# Side-chain changes in a minibinder designed against TsaE

Target, tRNA threonylcarbamoyladenosine biosynthesis protein TsaE from Bacteroidia (possibly a single domain): MGDGTVFALYGDMGVGKTTLIKAICKELGVEETVTSPTFAIVNEYSLPDGAPVYHFDCYRVEKLEELVDLGFEEYVYSDALCFIEWPELVEPLLPEGTVKVTIRGRDNGSRVVDINR

Starting binder, 65 residues: MLVFFVYSPEDVERALKKLKKLVEEDEDGEDERKSFRRKRMVRVVLIIIRLAPEAGIEVRVDLDD

Backbone model:
Amino acid sequence: MGDGTVFALYGDMGVGKTTLIKAICKELGVEETVTSPTFAIVNEYSLPDGAPVYHFDCYRVEKLEELVDLGFEEYVYSDALCFIEWPELVEPLLPEGTVKVTIRGRDNGSRVVDINR
Amino acid sequence: MLVFFVYSPEDVERALKKLKKLVEEDEDGEDERKSFRRKRMVRVVLIIIRLAPEAGIEVRVDLDD
Repeated sequence: MGDGTVFALYGDMGVGKTTLIKAICKELGVEETVTSPTFAIVNEYSLPDGAPVYHFDCYRVEKLEELVDLGFEEYVYSDALCFIEWPELVEPLLPEGTVKVTIRGRDNGSRVVDINR
Repeated sequence: MLVFFVYSPEDVERALKKLKKLVEEDEDGEDERKSFRRKRMVRVVLIIIRLAPEAGIEVRVDLDD
């Protein structure tokens, strides 16, 4: 099960994680408004074929069991696309093959994106 | 073991070719679900690569099997 539909996004506040997820979802044909799911931890969107896309924001999560209780593992093992902002706390629950996307700012105002699996 | 860097439009085109070829050549007896997930992963990575030049973003990709 190593190949991933799960994308874990790393980077400082304001570096562009949500903006990137919005752009990706737009290119995939998602018509819903994509916003960071602050209160609910997870938002669900639909691809044109009806398949779900899950968007997590773990910024406010304090304990791993909050995500276990939410059923996080069911989402990330579902074969659906999953985009996870602030993934550090949930790393133990991430599937093998999760794609790590790290966004860093540079001194000149440009950004670097590292994509690793 | 796919590693490449994307600085310029030429790099983007090269990366697109490599990823597309990887998906097309990966047909030999793998689980259909695994192949499906790989295609979805590659599609998202291609989107990121295509968006990067307009945003002034450098992209480094390391997709290790």

The site combines a target helix (L20 to L28), nonpolar strand residues such as F7, L81 and F83, and the C-terminal strand (R111 to R117), with acidic D3 and D79 in nearby loops. The binder lays its second helix across the nonpolar surface, then runs through a loop into its second strand, which pairs with the target's C-terminal strand.

All structures and statements about binding here come from prediction, not measurement. Each variant is made from and compared with the template, the best design so far, which is initially the starting binder. Changes are always in the binder.

## R38E, I47Y and R60K

With R38E and I47Y in the helix and R60K in the strand, the variant ranks worse. E38 trades a salt bridge with target D3 for one with target R117, while Y47 gains target A23 but loses L28. Binder M41 and V44 also lose some packing. A less snug helix may outweigh the relief of charge repulsion, though no change is tested alone.

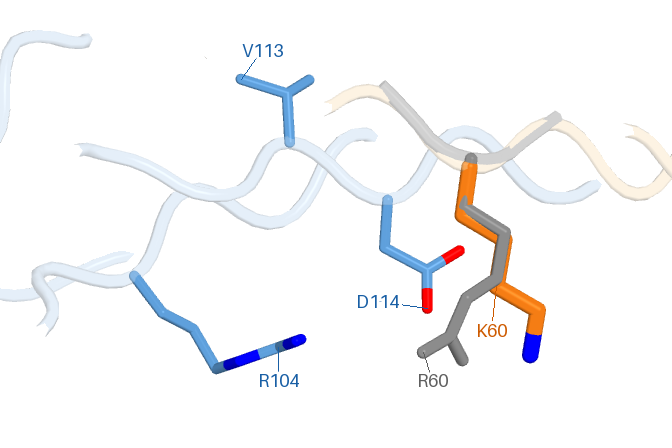
R60K beside target R104, V113 and D114, with the old side chain gray, the new one orange and target residues blue. Throughout, dashed lines are the polar contacts of just the one model drawn; the text counts only contacts that most of the models share.

## R43Y and V61R

Combining R43Y and V61R puts the variant far behind in the prediction. In the template, helix residue R43 rests against target L28, and strand residue V61 against target I115. The variant cannot be placed reliably, so its contacts are unknown. Bringing a long, charged arginine to nonpolar I115 is a plausible cost, although the tyrosine may contribute.

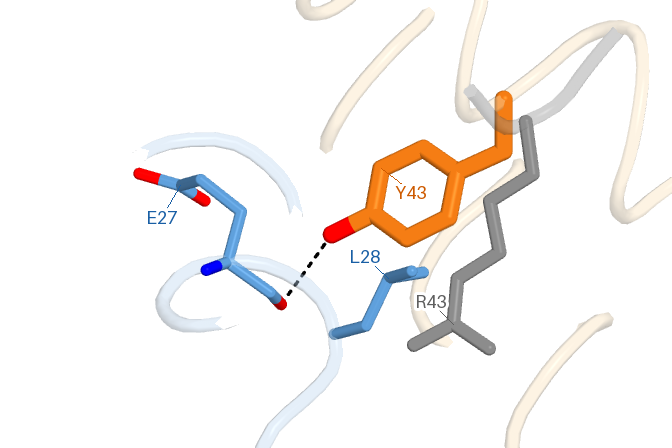
R43Y with target E27 and L28.

## I48E and V61F

The modelled interface deteriorates sharply with I48E and V61F. Binder I48 normally reaches from the helix to target I24 and I115, where a carboxylate would probably shed water without finding a partner. Phenylalanine keeps position 61 nonpolar but may crowd it. No dependable pose emerges to distinguish these explanations.

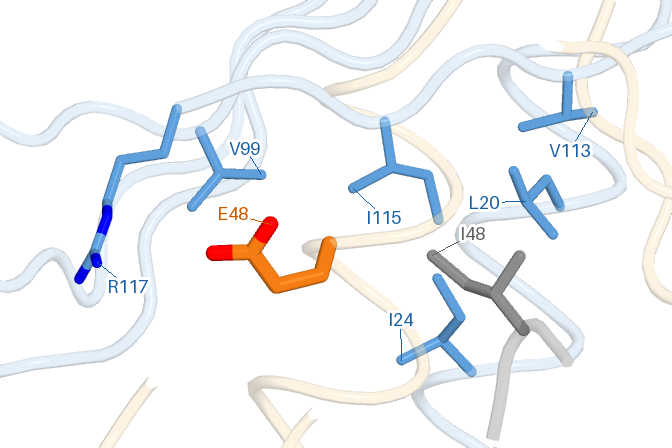
I48E, overlaid on the template's pose, among target L20, I24, V99, V113, I115 and R117.

## R38N and V45A

The helix changes R38N and V45A together rank far worse, leaving the binder's placement uncertain. Asparagine cannot reproduce the salt bridge from R38 to target D3, and alanine offers less surface than valine to target I115. Either loss could matter.

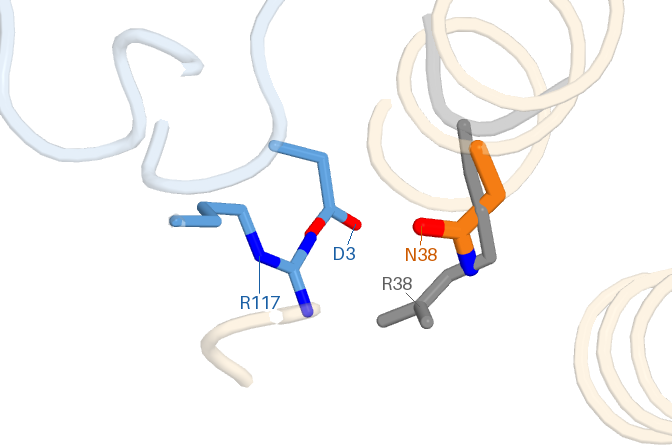
R38N, overlaid on the template's pose, with target D3 and R117.

## R33N, L51E and L63Q

The variant carrying R33N, L51E and L63Q comes out far behind in the prediction, with no trustworthy pose. In the template helix, R33 pairs with target D79 and L51 covers target A23, while strand residue L63 only grazes the target. A glutamate at 51 would put charge on a nonpolar contact near acidic target E27, which may explain part of the decline.

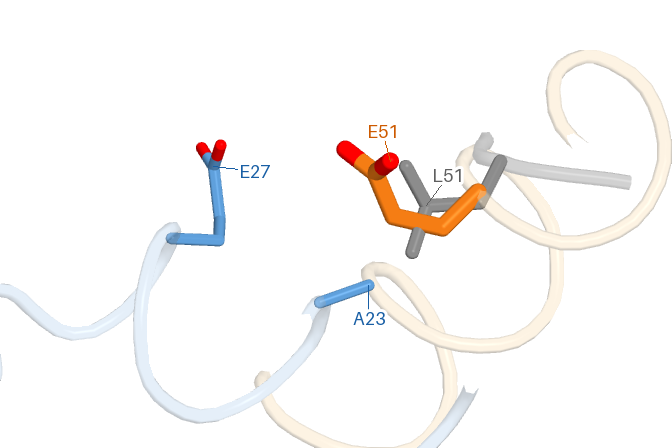
L51E beside target A23 and E27.

## G56S and R60T

G56S with R60T ranks far worse. Loop residue G56 lightly brushes target S110 and R111, whereas R60 makes backbone hydrogen bonds with target V113 and I115 and leans on D114. The new contacts cannot be read with confidence. The loop may need a backbone shape that suits glycine, or short, branched threonine may fit poorly at 60.

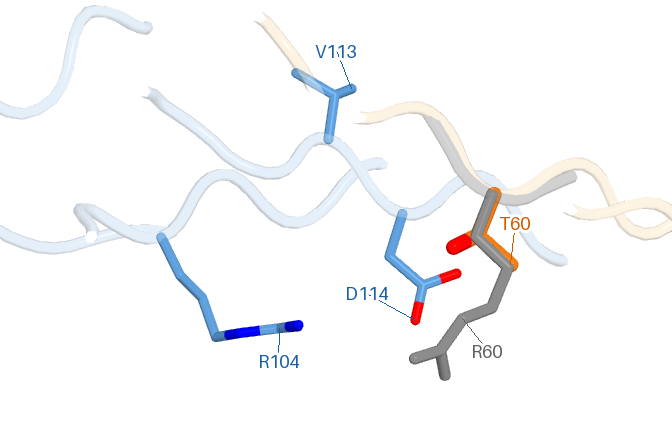
R60T with target R104, V113 and D114.

## I48M and L51F

With I48M and L51F, the modelled interface deteriorates. The original helix residues meet target I24 and I115 (from 48) and A23 (from 51). Both replacements are nonpolar, yet the binder finds no well-defined placement. Shape therefore seems to matter too: methionine lacks isoleucine's branching, and phenylalanine adds a rigid ring.

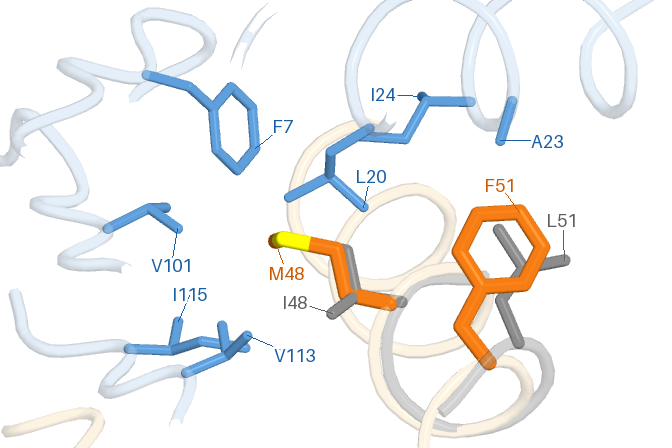
I48M and L51F among target F7, L20, A23, I24, V101, V113 and I115.

## L51I, E58T and R60K

Together, L51I, E58T and R60K come out ahead in the prediction. I51 keeps the helix against target A23 and adds contact with target E27. In the loop, T58 gives up a salt bridge to target R106 but retains its backbone bonds. K60 preserves strand pairing and no longer holds a positive charge close to target R104.

Binder I57 also gains target V112, although M41 and V61 lose contact with target F7 and I115, respectively. Reduced repulsion and adjusted packing may both help, but R60K also appears in an earlier variant that ranks worse. All three changes enter the template.

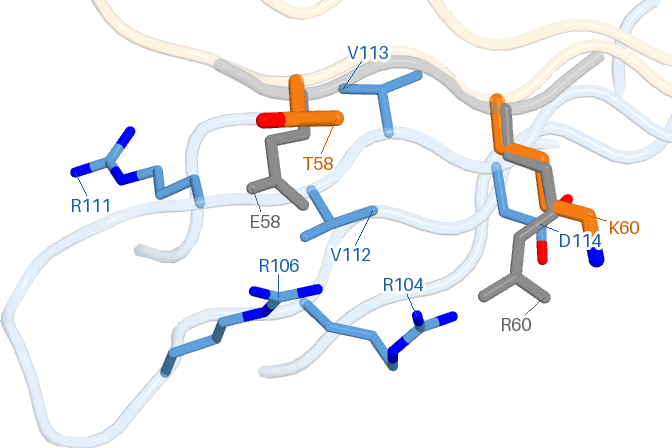
R60K and E58T with target R104, R106 and R111 to D114.

## R43L and R50Q

R43L and R50Q leave the ranking about level and are not kept. Leucine takes over the helix's contact with target L28, suggesting that arginine serves there through its hydrocarbon stem. Q50 loses the salt bridge to target E27, and I51 slips off target A23. That salt bridge appears dispensable, unless the leucine offsets its loss.

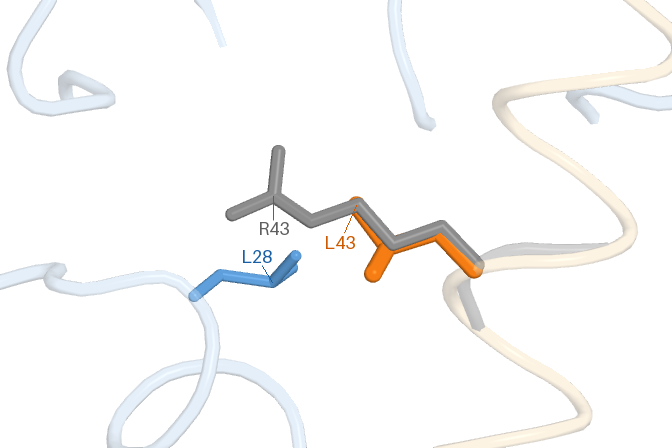
R43L beside target L28.

## R38T and D62S

The modelled interface improves with R38T and D62S. In the current template, R38 sits near the like charge of target R117 and no longer pairs with target D3. Neutral threonine removes that opposition and only skims R117. S62 keeps the strand's backbone bonds to target I115 and R117, and V61 regains target I115, while a few other contacts lapse. Less repulsion is a plausible reason, though the serine's share is unknown. Both changes are carried forward.

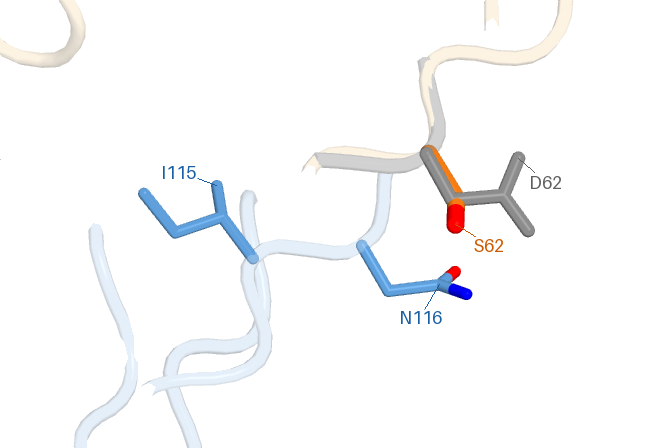
D62S with target I115 and N116.

## E27R and T38I

The variant with E27R and T38I ranks about the same, so the template stands. Binder position 27 lies in the first helix and makes no lasting target contact with either charge. I38 gives up threonine's faint touch on target R117. Binder I51 and K60 recover contacts with target A23 and D114, respectively, without evident benefit.

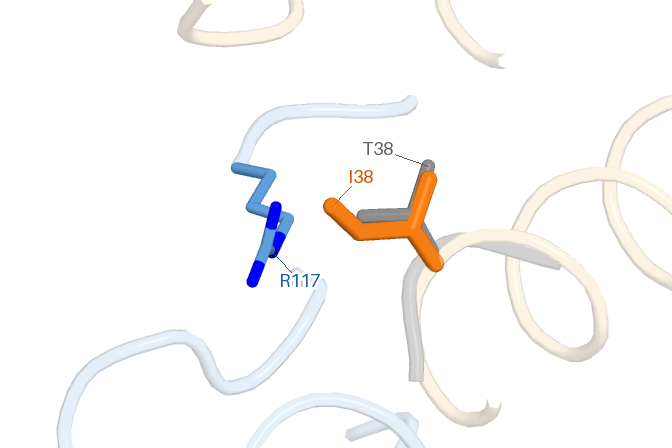
T38I with target R117.

## L63V and D65V

L63V and D65V make little difference to the prediction and are set aside. Position 63 skims target R117 as either leucine or valine, and the previously free terminal residue now does likewise. Binder V44 loses target L81, and V61 loses target I115. The new valines probably meet too little surface to matter.

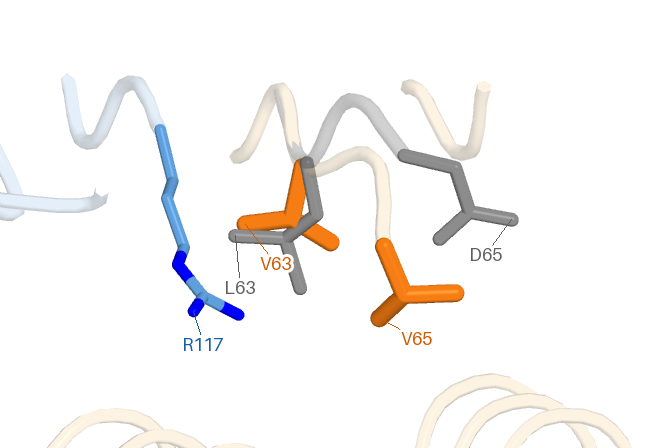
L63V and D65V near target R117.

## R33L, V44I and K60M

Introducing R33L, V44I and K60M makes the design rank worse. Position 33 has no persistent contact before or after. The larger I44 reaches target L28 but loses F83, while M60 keeps its backbone bonds and adds packing against target V112 and D114. Isoleucine may seat the helix less well, or the lost positive charges may matter; added contacts alone do not ensure a gain.

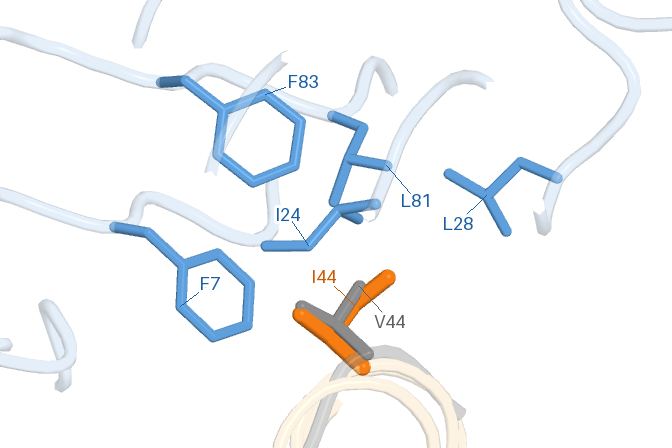
V44I among target F7, I24, L28, L81 and F83.

## V44K and I47L

V44K and I47L send the variant far behind in the prediction. Template V44 occupies the nonpolar patch of target F7, I24, L81 and F83, and I47 lies a helical turn away against target I24, E27 and L28. Burying lysine's charge seems the likelier problem, but there is no reliable pose, and the milder leucine change is not isolated.

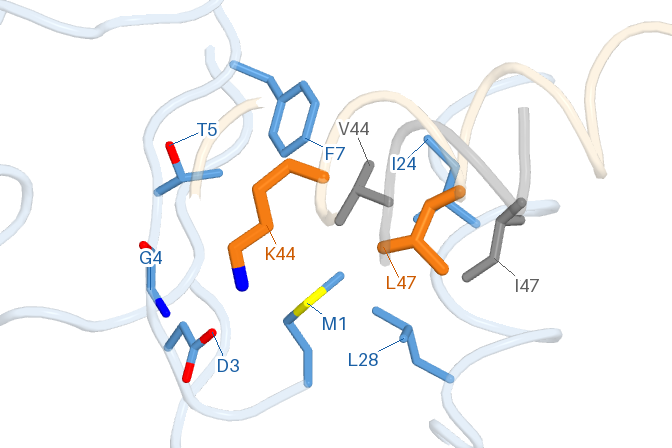
V44K and I47L with target M1, D3, G4, T5, F7, I24 and L28.

## R37L, V59Y and D64Y

The combination of R37L, V59Y and D64Y ranks far worse, and its arrangement on the target is unresolved. Beforehand, helix residue R37 contacts target D3, V59 meets target I115, and the D64 backbone bonds to target R117. Leucine removes a positive charge beside an acidic loop, and the tyrosines may be too bulky for close strand pairing.

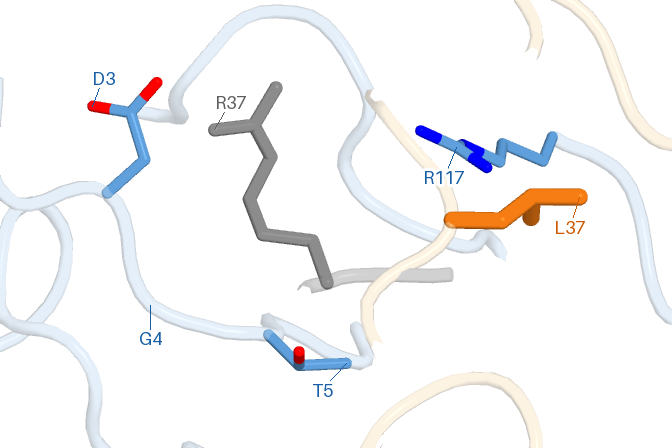
R37L, overlaid on the template's pose, with target D3, G4, T5 and R117.

## M41Y and V45Y

With M41Y and V45Y, the modelled interface deteriorates greatly. These positions occupy successive helical turns, M41 facing target V99 and R117, and V45 facing target I115. Two large rings could hold the helix away from the target's sheet, although the variant's placement is too uncertain to show this.

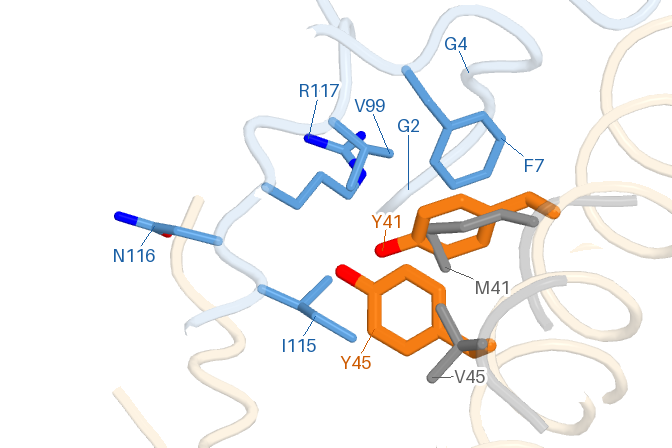
M41Y and V45Y with target G2, G4, F7, V99 and I115 to R117.

## G56P, S62T and L63F

G56P, S62T and L63F come out behind in the prediction. Where glycine made only glancing contact, P56 meets target S110 and forms a backbone hydrogen bond with target R111. T62 retains strand pairing, and F63 settles against target R117. Binder I48 gains target L20, while I57 loses target V112. These mostly added contacts do not explain the decline.

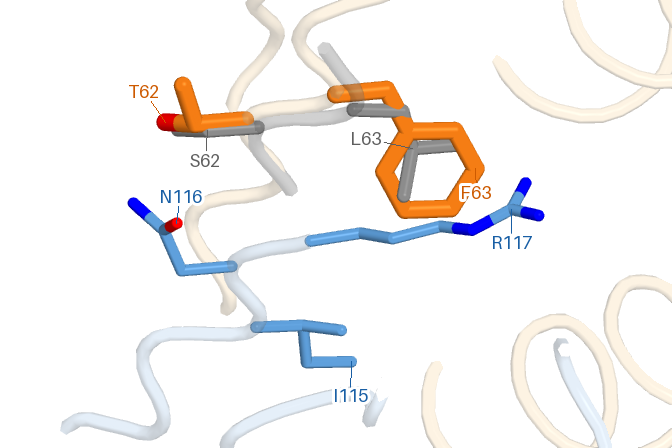
S62T and L63F beside target I115, N116 and R117.

## P53V and D64S

The variant with P53V and D64S ranks better, and both changes are kept. S64 preserves the backbone pairing with target R117 and adds a hydrogen bond to that residue's backbone. Position 53 has no steady contact in either form, but replacing proline restores a backbone NH and may regularize the helix end. Consistent with this, I51 gains target L20 and A23, and V59 gains target V113, though T58 loses its bond to target R111. Neither change can be credited alone.

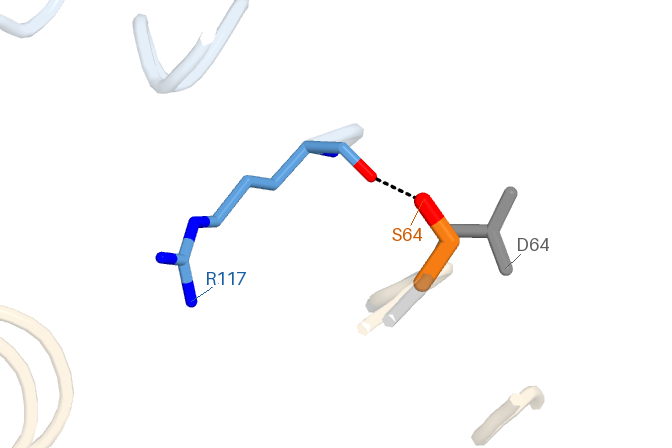
D64S beside target R117.

## The resulting design

The best design overall carries R38T, L51I, P53V, E58T, R60K, D62S and D64S. It ranks far better than the starting binder, and its interface is predicted with confidence.

Final binder: MLVFFVYSPEDVERALKKLKKLVEEDEDGEDERKSFRTKRMVRVVLIIIRIAVEAGITVKVSLSD

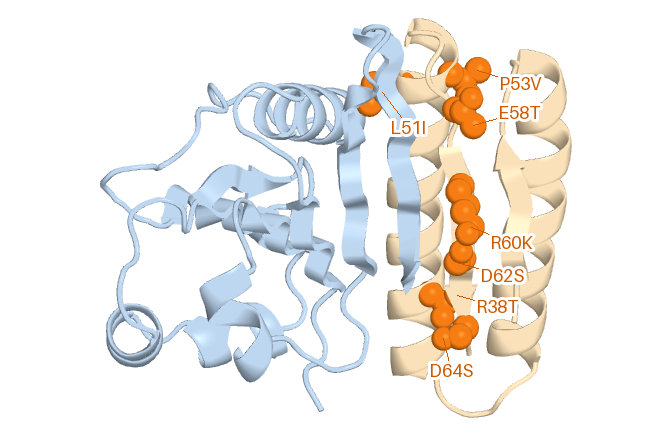
The final complex, with the target pale blue, the binder pale orange and side chains that differ from the start as orange spheres.

## What the predictions favor

The predictions favor a helix with compact, branched, nonpolar side chains. Binder V44 sits against target F7, I24, L81 and F83; I47, I48 and I51 cover the target helix; and V45 and I48 meet target I115. At the rim, binder R33, R37 and R50 pair with target D79, D3 and E27, respectively, although the last pairing seems optional.

They also favor a strand held by backbone hydrogen bonds from binder positions 58, 60, 62 and 64 to target V113, I115 and R117, supported by nonpolar I57 and V59. The preferred design has small, neutral polar residues at 38, 58, 62 and 64, lysine at 60 and no proline at 53, all adopted in combination with other changes.

The main things to avoid appear to be charge at nonpolar binder positions 44, 48, 51 and 61, and aromatic bulk at 41, 45, 47, 51, 59 and 61. Variants that shrink V45 or replace G56 also fall behind, so the predictions favor keeping both.